The target was the putative exodeoxyribonuclease 8 PDDEXK-like domain-containing protein from Rickettsiella.

Target sequence: MLKIIASEKIINPGIYNLSPEAYHQGPGISRSGLMAFKRSPYHYWYKHLNPDYISEPATPAQILGNALHTYILEPDEFEKRYFVVPKFNKVTKEGKERWQKIKSELGKKETLSIHQYQTLQHMAASLKKNKLALQLIEKAEIEQSLYWTDPDTGILCKCRPDILRNNLVCDLKTAQDGCPRSFQYAAFDYGYYIQAAMIQEALKHLKQKIIKDFLFLVIEKSPPFVISVYQLDQTSLEQGRYEFKTLLRRYQQCLETNDWPSYEIQEISLPRFAYT

Starting minibinder sequence: MSSDAAKITDSGGLIVGATADEALASLLDLLESGEHEELTDGWRDIFADEDFQEALRESVAQARRDADDDS

A model of the two together, with the target as the first chain:
Amino acid sequence: MLKIIASEKIINPGIYNLSPEAYHQGPGISRSGLMAFKRSPYHYWYKHLNPDYISEPATPAQILGNALHTYILEPDEFEKRYFVVPKFNKVTKEGKERWQKIKSELGKKETLSIHQYQTLQHMAASLKKNKLALQLIEKAEIEQSLYWTDPDTGILCKCRPDILRNNLVCDLKTAQDGCPRSFQYAAFDYGYYIQAAMIQEALKHLKQKIIKDFLFLVIEKSPPFVISVYQLDQTSLEQGRYEFKTLLRRYQQCLETNDWPSYEIQEISLPRFAYT
Amino acid sequence: MSSDAAKITDSGGLIVGATADEALASLLDLLESGEHEELTDGWRDIFADEDFQEALRESVAQARRDADDDS
């Protein structure tokens, strides 16, 4: 009988300098995990806890957003993580050989097209013209991974603020449309208010400090590459704390019972706008 | 939506809707009027940086020079 002892990587509470891969693949529940769980405990289980889950490749939008974070916040890491593929004719014999050589030398690097790279350069140039945006990044702790155990539930939580200053947190966001209305809907849909509350909770436990200033530095990924800075209001931060704690209690119950419900049988209606 | 580039909330936070050169002029007005002292700790730390203060002044001076060249 072979007993498989899973060497689970247990992260003690603390502040760590982790690679994105180590953070995302490591233990602890994140805002994105809680948002998946909020949508459906069964879908969360399928993606995050099911040993048979086969991950999907990153979309072009995800690749661009991740590349922007590295390009802006960790420029010394950019060439270690990304390779910009030169433009050449890949159907000729010489082109096919060149492409195979490139692929053989990539290692773990992600590829970017020339167009994607030019988009990053335009976004960065726009950022460099904004003195407030530059000041938010200046002298900040970048891409810190925060781990804490929730005292009420005993659940290990994690968050990864992009820009951590002594009294302020700022997260870098890419957007197709950076206007305030579009961003308000994104903040709700993606749970950015829950993310802010998790960071506040982490810092309360790890640094005995309650940070109230949570900003979003939003960069449009199409011309004119508008830069916007938005601050989360205190009412939304309070809602985030409430939802975070509520979701954690539900998550704890699912872990204890190993019962991960999906959608209930129910009557549905068309949305209101269908009747106007 | 209002085009007001910067406002101080009742709780001492800062609302910055636009980050164009006009927004930078509004931030400089907050600094020079002393109103920035009513902001929360996070924002006061941003405004306390002398390099940032100089960057705001230079950005506004450059925008004024650019506007004069357009005449």
């Amino acid at each position: 009988m072979l007993k498989i002892i899973a060497s689970e990587k247990i992260i003690n509470p603390g502040i760590y300098n982790l690679s994105p891969e180590a953070y995302h693949q490591g233990p602890g529940i994140s805002r994105s995990g809680l948002m998946a769980f909020k949508r459906s405990p069964y879908h969360y289980w399928y993606k995050h806890l099911n040993p048979d889950y086969i991950s999907e490749p990153a979309t072009p939008a995800q690749i661009l957003g991740n590349a922007l974070h590295t390009y802006i916040l960790e420029p010394d890491e950019f060439e270690k993580r990304y390779f910009v593929v030169p433009k050449f004719n890949k159907v000729t014999k010489e082109g096919k050989e060149r492409w195979q050589k490139i692929k053989s030398e990539l290692g773990k690097k992600e590829t970017l097209s020339i167009h994607q790279y030019q988009t990053l350069q335009h976004m960065a140039a726009s950022l460099k013209k904004n003195k407030l945006a530059l000041q938010l990044i200046e002298k900040a702790e970048i891409e810190q991974s925060l781990y804490w155990t929730d005292p009420d539930t005993g659940i290990l939580c994690k968050c990864r603020p992009d820009i951590l200053r002594n009294n302020l947190v700022c997260d870098l966001k890419t957007a197709q449309d950076g206007c305030p209305r579009s961003f308000q809907y994104a903040a709700f849909d993606y749970g950015y208010y829950i993310q802010a509350a998790m960071i506040q909770e982490a810092l309360k436990h790890l640094k005995q400090k309650i940070i109230k200033d949570f900003l979003f530095l939003v960069i449009e990924k199409s011309p004119p590459f508008v830069i916007s800075v938005y601050q989360l209001d205190q009412t939304s931060l309070e809602q985030g704390r409430y939802e975070f704690k509520t979701l954690l209690r539900r998550y704890q119950q699912c872990l204890e019972t190993n019962d991960w419900p999906s959608y209930e049988i129910q009557e549905i209606s068309l949305p209101r706008f269908a009747y106007t | 939506m209002s085009s007001d580039a910067a406002k101080i909330t009742d709780s001492g936070g800062l609302i910055v809707g636009a980050t164009a050169d006009e927004a930078l002029a509004s931030l400089l007005d907050l600094l020079e009027s002393g109103e920035h002292e009513e902001l929360t700790d996070g924002w006061r730390d941003i405004f306390a940086d002398e390099d940032f203060q100089e960057a705001l002044r230079e950005s506004v001076a450059q925008a004024r020079r650019d506007a004069d060249d357009d005449s």

Nothing was measured in the laboratory; all structures and effects were computed predictions.

## Round 1: position 52

Phe52Thr was predicted to weaken binding relative to the starting design, which remained the reference. Phe52, in the binder's third helix, had rested against target Leu132 and Gln135. The small threonine probably could not replace that ring, although the variant could not be placed reliably enough to assign new contacts.

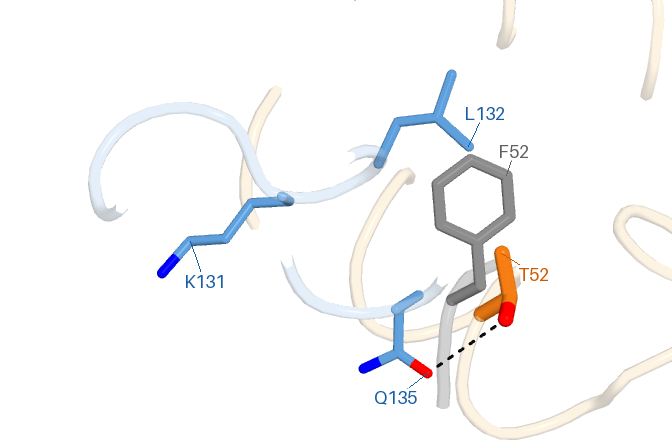
Phe52Thr, with the old side chain in gray, the new one in orange, and target Lys131, Leu132 and Gln135 in blue. Only one of the repeated predictions is pictured each time, with dashes for its possible hydrogen bonds; only those that persist from model to model count as bonds in the text.

## Round 2: position 24

Leu24Asn was predicted to strengthen binding and became the reference. In the first helix, leucine had simply leaned on target Lys131. Asparagine kept that contact and hydrogen-bonded to the backbone of target Lys129 and Lys131, suggesting that its amide satisfied polar groups a hydrocarbon could not. Binder Ala20 and Leu56 also gained packing against target Lys129 and Lys131, respectively.

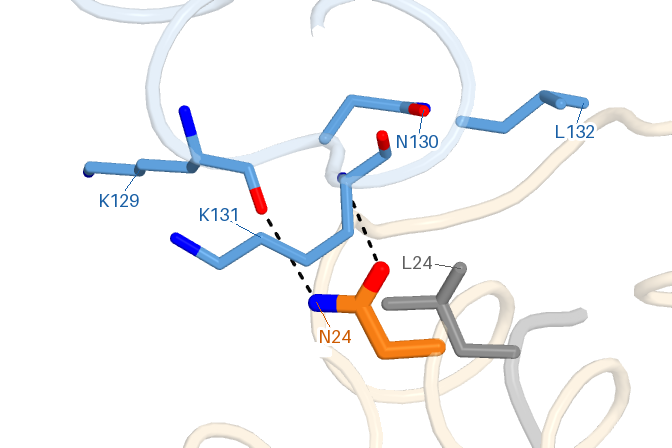
Leu24Asn beside target Lys129, Asn130, Lys131 and Leu132.

## Round 3: positions 46 and 51

Ile46Tyr + Asp51Pro was predicted to diminish binding greatly and was dropped. Binder Ile46, in the second helix, had contacted target Gln135 and Arg165, while Asp51, in the third, had formed a salt bridge with target Lys139. No dependable model of the new complex emerged. Crowding by tyrosine and helix distortion by proline were both plausible, but neither swap was tested alone.

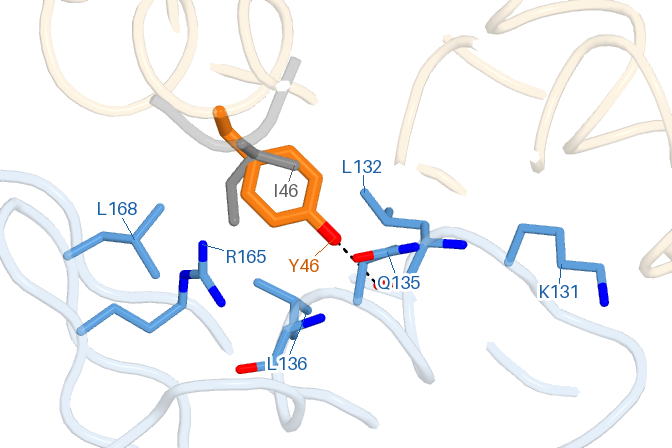
Ile46Tyr among target Leu132, Gln135, Leu136, Arg165 and Leu168.

## Round 4: positions 11 and 59

Ser11Glu + Ser59Ala was predicted to boost binding, and both swaps entered the reference. Loop residue Ser11 had lacked a steady partner, whereas the longer glutamate reached target Gln234, packing against it and hydrogen-bonding to its backbone. Position 59, in the third helix, touched target Lys131 with either side chain. Elsewhere, binder Ile15 gained contact with target Tyr230, and Gly42 lost its backbone hydrogen bond to target Asp213. The added reach may have helped, but the two contributions were not separated.

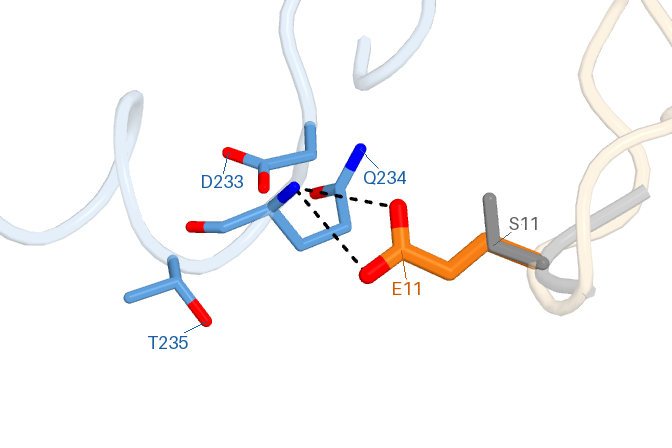
Ser11Glu with target Asp233, Gln234 and Thr235.

## Round 5: position 40

The loop swap Thr40Lys was predicted to weaken binding sharply and was not kept. Threonine had both hydrogen-bonded to and packed against target Asp213. Lysine formed a salt bridge instead, and binder Glu11 lost its hydrogen bond to target Gln234. Opposite charges apparently did not compensate for the close fit of a short hydroxyl-bearing side chain.

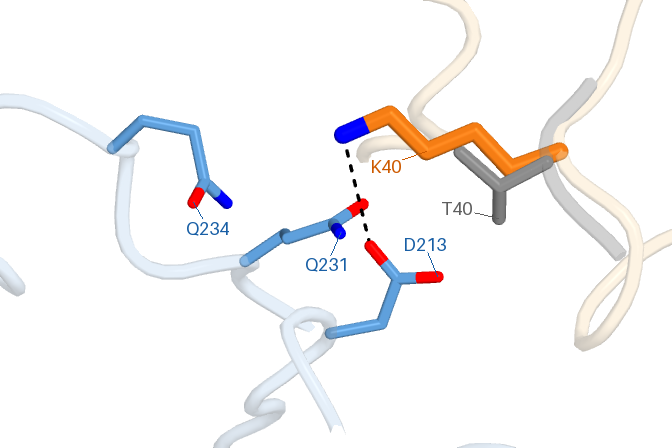
Thr40Lys with target Asp213, Gln231 and Gln234.

## Round 6: positions 27 and 45

Together, Leu27Phe + Asp45Tyr were predicted to diminish binding markedly, so the reference stood. Position 27, in the first helix, still met target Leu132, while position 45, in the second, traded a hydrogen bond to target Asn167 for packing. Binder Val16 shifted from target Leu132 to Val229, and Ile15 and Ala55 lost their respective contacts with target Tyr230 and Lys131. One or both rings may have unsettled the wider fit.

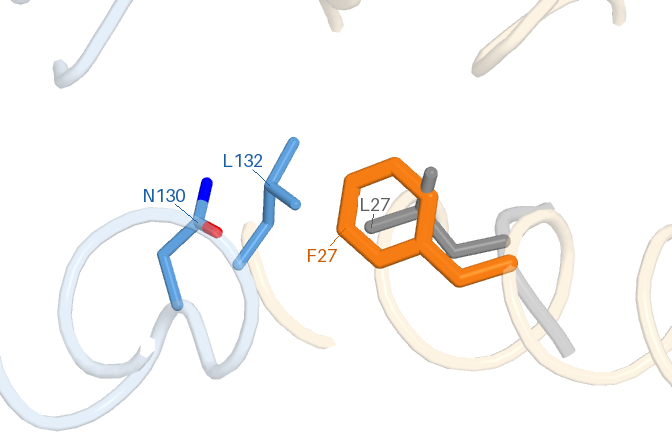
Leu27Phe next to target Asn130 and Leu132.

## Round 7: positions 49 and 52

Asp49Asn + Phe52Trp was predicted to weaken binding substantially and was set aside. In the loop, neutral Asn49 still touched target Gln135 but lacked aspartate's hydrogen bond to it and salt bridge to target Lys139. Trp52 gained a hydrogen bond to the backbone of target Lys131 while losing contact with Leu132. Binder Ile15 and Ala55 also lost packing. Either the missing charge or the larger ring could have been responsible.

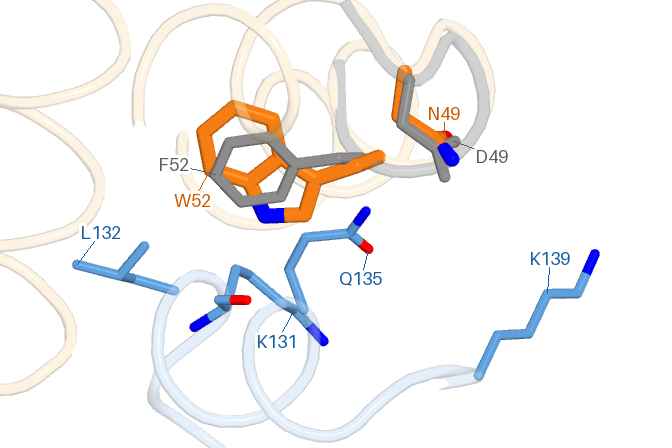
Asp49Asn + Phe52Trp with target Lys131, Leu132, Gln135 and Lys139.

## Round 8: positions 14 and 23

Leu14Thr + Ala23Ser was predicted to diminish binding, leaving the reference unchanged. In the binder's second strand, Leu14 had made a backbone hydrogen bond to target Gln231; Thr14 lay against target Tyr230 instead. Position 23, in the first helix, only grazed target Asn130 before and after. Despite some new contacts elsewhere, binder Glu11 left target Gln234 and Val16 left target Leu132, suggesting that the strand had shifted.

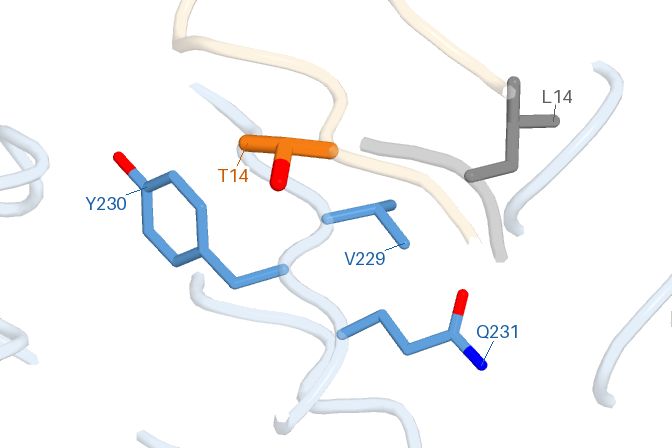
Leu14Thr near target Val229, Tyr230 and Gln231, with the old binder superimposed on the new pose.

## Round 9: positions 15 and 45

The pair Ile15Trp + Asp45His was predicted to weaken binding greatly and was discarded. Tryptophan, like isoleucine, lay against target Tyr230 from the second strand. Histidine touched target Asn167 without reproducing aspartate's hydrogen bond. These modest contact changes did not readily explain so large an effect.

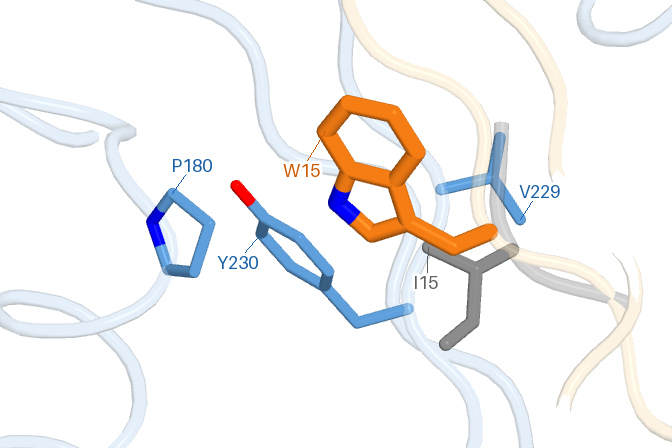
Ile15Trp with target Pro180, Val229 and Tyr230.

## Round 10: positions 40 and 45

Thr40Glu + Asp45Pro was predicted to diminish binding and was not adopted. Glu40 still packed against target Asp213 but brought a like charge close in place of a hydrogen bond. Pro45 had no stable target partner and may have strained its helix. As with lysine earlier, a longer side chain at position 40 seemed a poor substitute for threonine, though here the proline confounded the comparison.

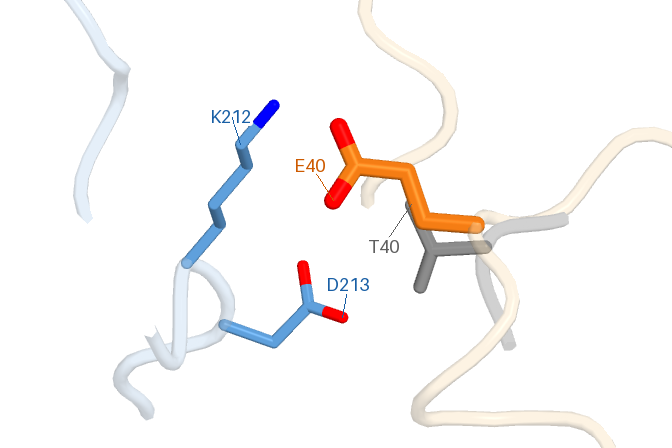
Thr40Glu beside target Lys212 and Asp213.

## Round 11: positions 46 and 52

In combination, Ile46Met + Phe52Met were predicted to weaken binding considerably, and neither was retained. Met46 added target Leu136 to isoleucine's contacts, while Met52 kept target Leu132 and Gln135 but lost Lys131. Binder Asp49 also lost its hydrogen bond and packing with target Gln135. Flexible methionines may have held this patch less precisely than the branched and aromatic originals.

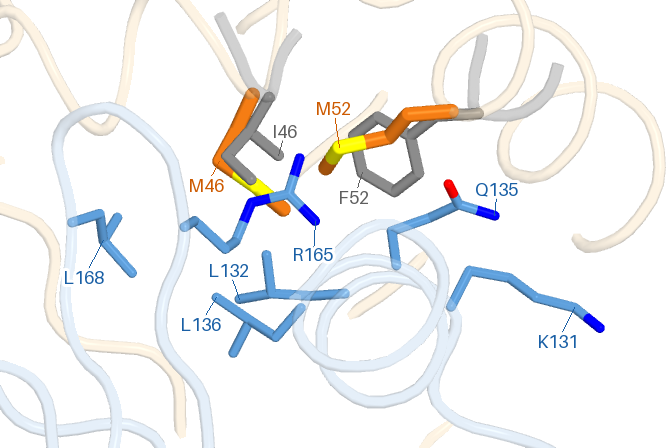
Ile46Met + Phe52Met with target Lys131, Leu132, Gln135, Leu136 and Arg165.

## Round 12: positions 16 and 59

Val16Leu + Ala59Asp was predicted to diminish binding steeply; the reference was kept. Strand residue Val16 had packed against target Leu132 and shared a backbone-to-backbone hydrogen bond with target Val229, whereas leucine only brushed Leu132. Asp59 added a salt bridge to target Lys131, but binder Asn24 lost its bond to the backbone of target Lys129. Valine's preference for strands may have mattered, and the new charge pair did not rescue the variant.

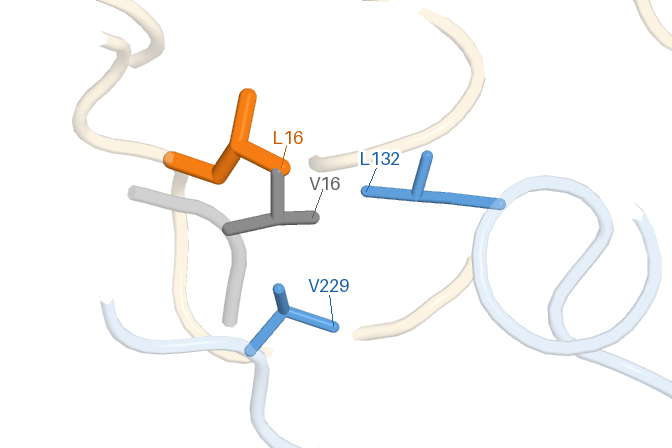
Val16Leu with target Leu132 and Val229.

## Round 13: positions 49 and 52

Asp49Leu + Phe52Thr was predicted to weaken binding severely and went no further. Leu49 gave up the polar links to target Gln135 and Lys139 and scarcely reached Arg165. Thr52 hydrogen-bonded to target Gln135 but no longer covered Lys131 or Leu132, and binder Val16, Ile46 and Leu56 also lost packing. The result agreed with the first round, although the share due to Leu49 remained unknown.

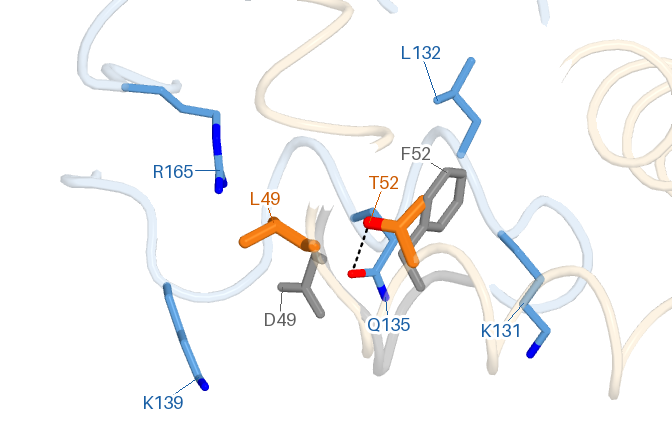
Asp49Leu + Phe52Thr with target Lys131, Leu132, Gln135, Lys139 and Arg165.

## Round 14: positions 13 and 52

The swaps Gly13Gln + Phe52Asn were predicted to diminish binding greatly and were dropped. In the second strand, Gln13 packed against target Gln231, which glycine had hardly reached, but neighboring Leu14 lost its backbone hydrogen bond there and Glu11 left target Gln234. Asn52 made a backbone hydrogen bond to target Gln135 while losing Lys131 and Leu132. Disruption at either site could have contributed.

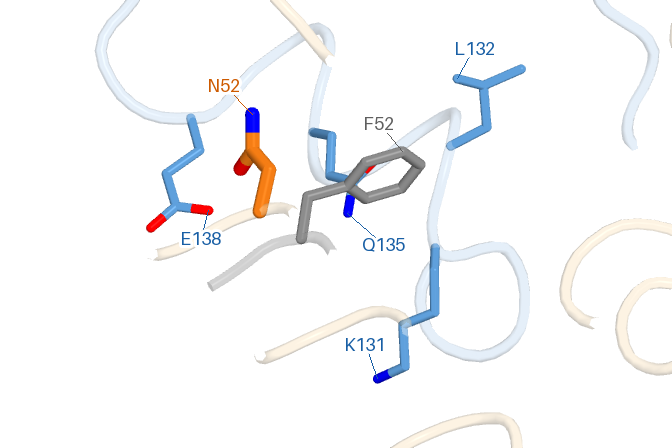
Phe52Asn with target Lys131, Leu132, Gln135 and Glu138.

## Round 15: positions 18 and 41

Ala18Gly + Asp41Glu was predicted to boost binding greatly and became the reference. Loop position 18 only skimmed target Val226 and Ile227 in both forms. In the second helix, Glu41 packed against target Asn167, which aspartate had merely grazed, and binder Val16 gained packing with target Val229. Glycine's backbone freedom or glutamate's length may have helped, but the contacts did not explain the size of the gain.

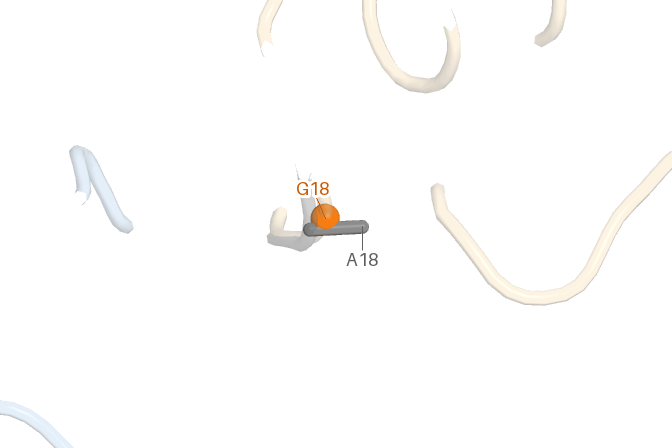
Ala18Gly, with no target residue near enough to be drawn.

## Round 16: position 41

Glu41Asn was predicted to leave binding essentially unchanged, so glutamate stayed. Asn41 had no persistent target contact, binder Asp45 lost its hydrogen bond to target Asn167, and Thr40 lost packing with target Asp213. Binder Gly42 and Ile46 regained contacts with target Asp213 and Arg165, perhaps compensating. Glutamate's packing thus appeared dispensable, hinting that the preceding gain came from Gly18 or from removing Asp41.

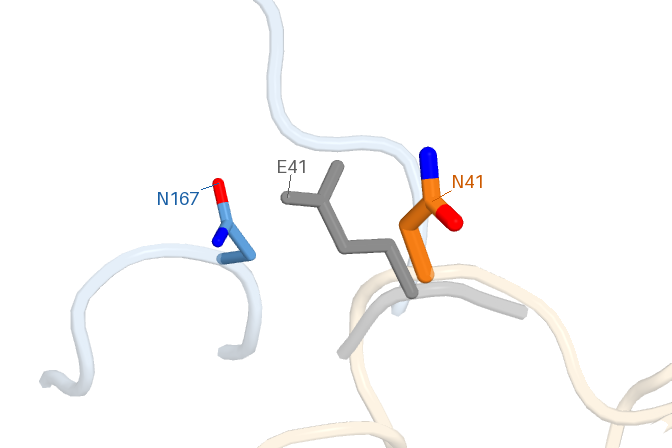
Glu41Asn beside target Asn167.

## Final design and target preferences

The best-ranked variant carried Ser11Glu + Ala18Gly + Leu24Asn + Asp41Glu + Ser59Ala. Its interface was modelled confidently, and it was predicted to bind far more strongly than the starting design.

Final sequence: MSSDAAKITDEGGLIVGGTADEANASLLDLLESGEHEELTEGWRDIFADEDFQEALREAVAQARRDADDDS

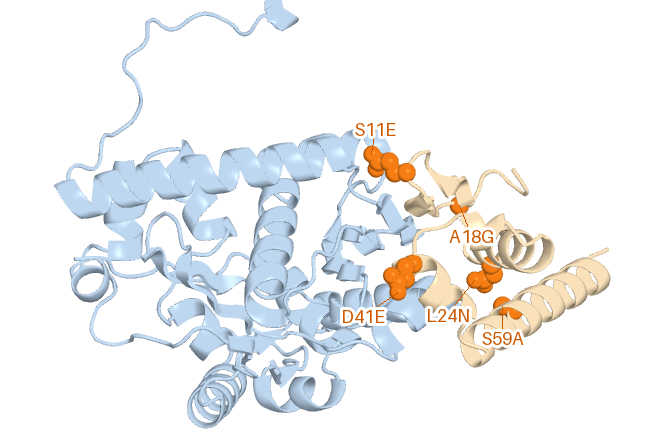
The whole final complex, with the target in pale blue, the binder in pale orange and side chains differing from the start as orange spheres.

The predictions favored close hydrophobic coverage of the target helix bearing Lys131, Leu132 and Gln135. Binder Phe52 touched all three, supported by Val16, Leu27, Trp43, Ile46, Ala55, Leu56 and Ala59; Trp43, never varied, also reached target Leu168, Leu215 and Gln231. Alongside, the binder's Leu14, Ile15 and Val16 met the target strand from Val229 to Gln231 through backbone hydrogen bonds and aliphatic packing.

Around this core, the predictions favored polar side chains of suitable reach: Asn24 and Glu11 for the target backbone, Thr40 for target Asp213, and Asp49 for target Gln135 and Lys139. Asp45 faced target Asn167 in the best design, though it was only replaced in paired swaps. With glycine at position 18, position 41 accepted glutamate or asparagine.

The predictions disfavored replacing Phe52 or placing long charged residues at position 40. With less certainty, because the swaps were paired, they also disfavored neutralizing Asp49, enlarging strand residues, and adding aromatic rings or prolines to the interface helices. A new salt bridge did not ensure stronger predicted binding when existing packing or hydrogen bonds were lost.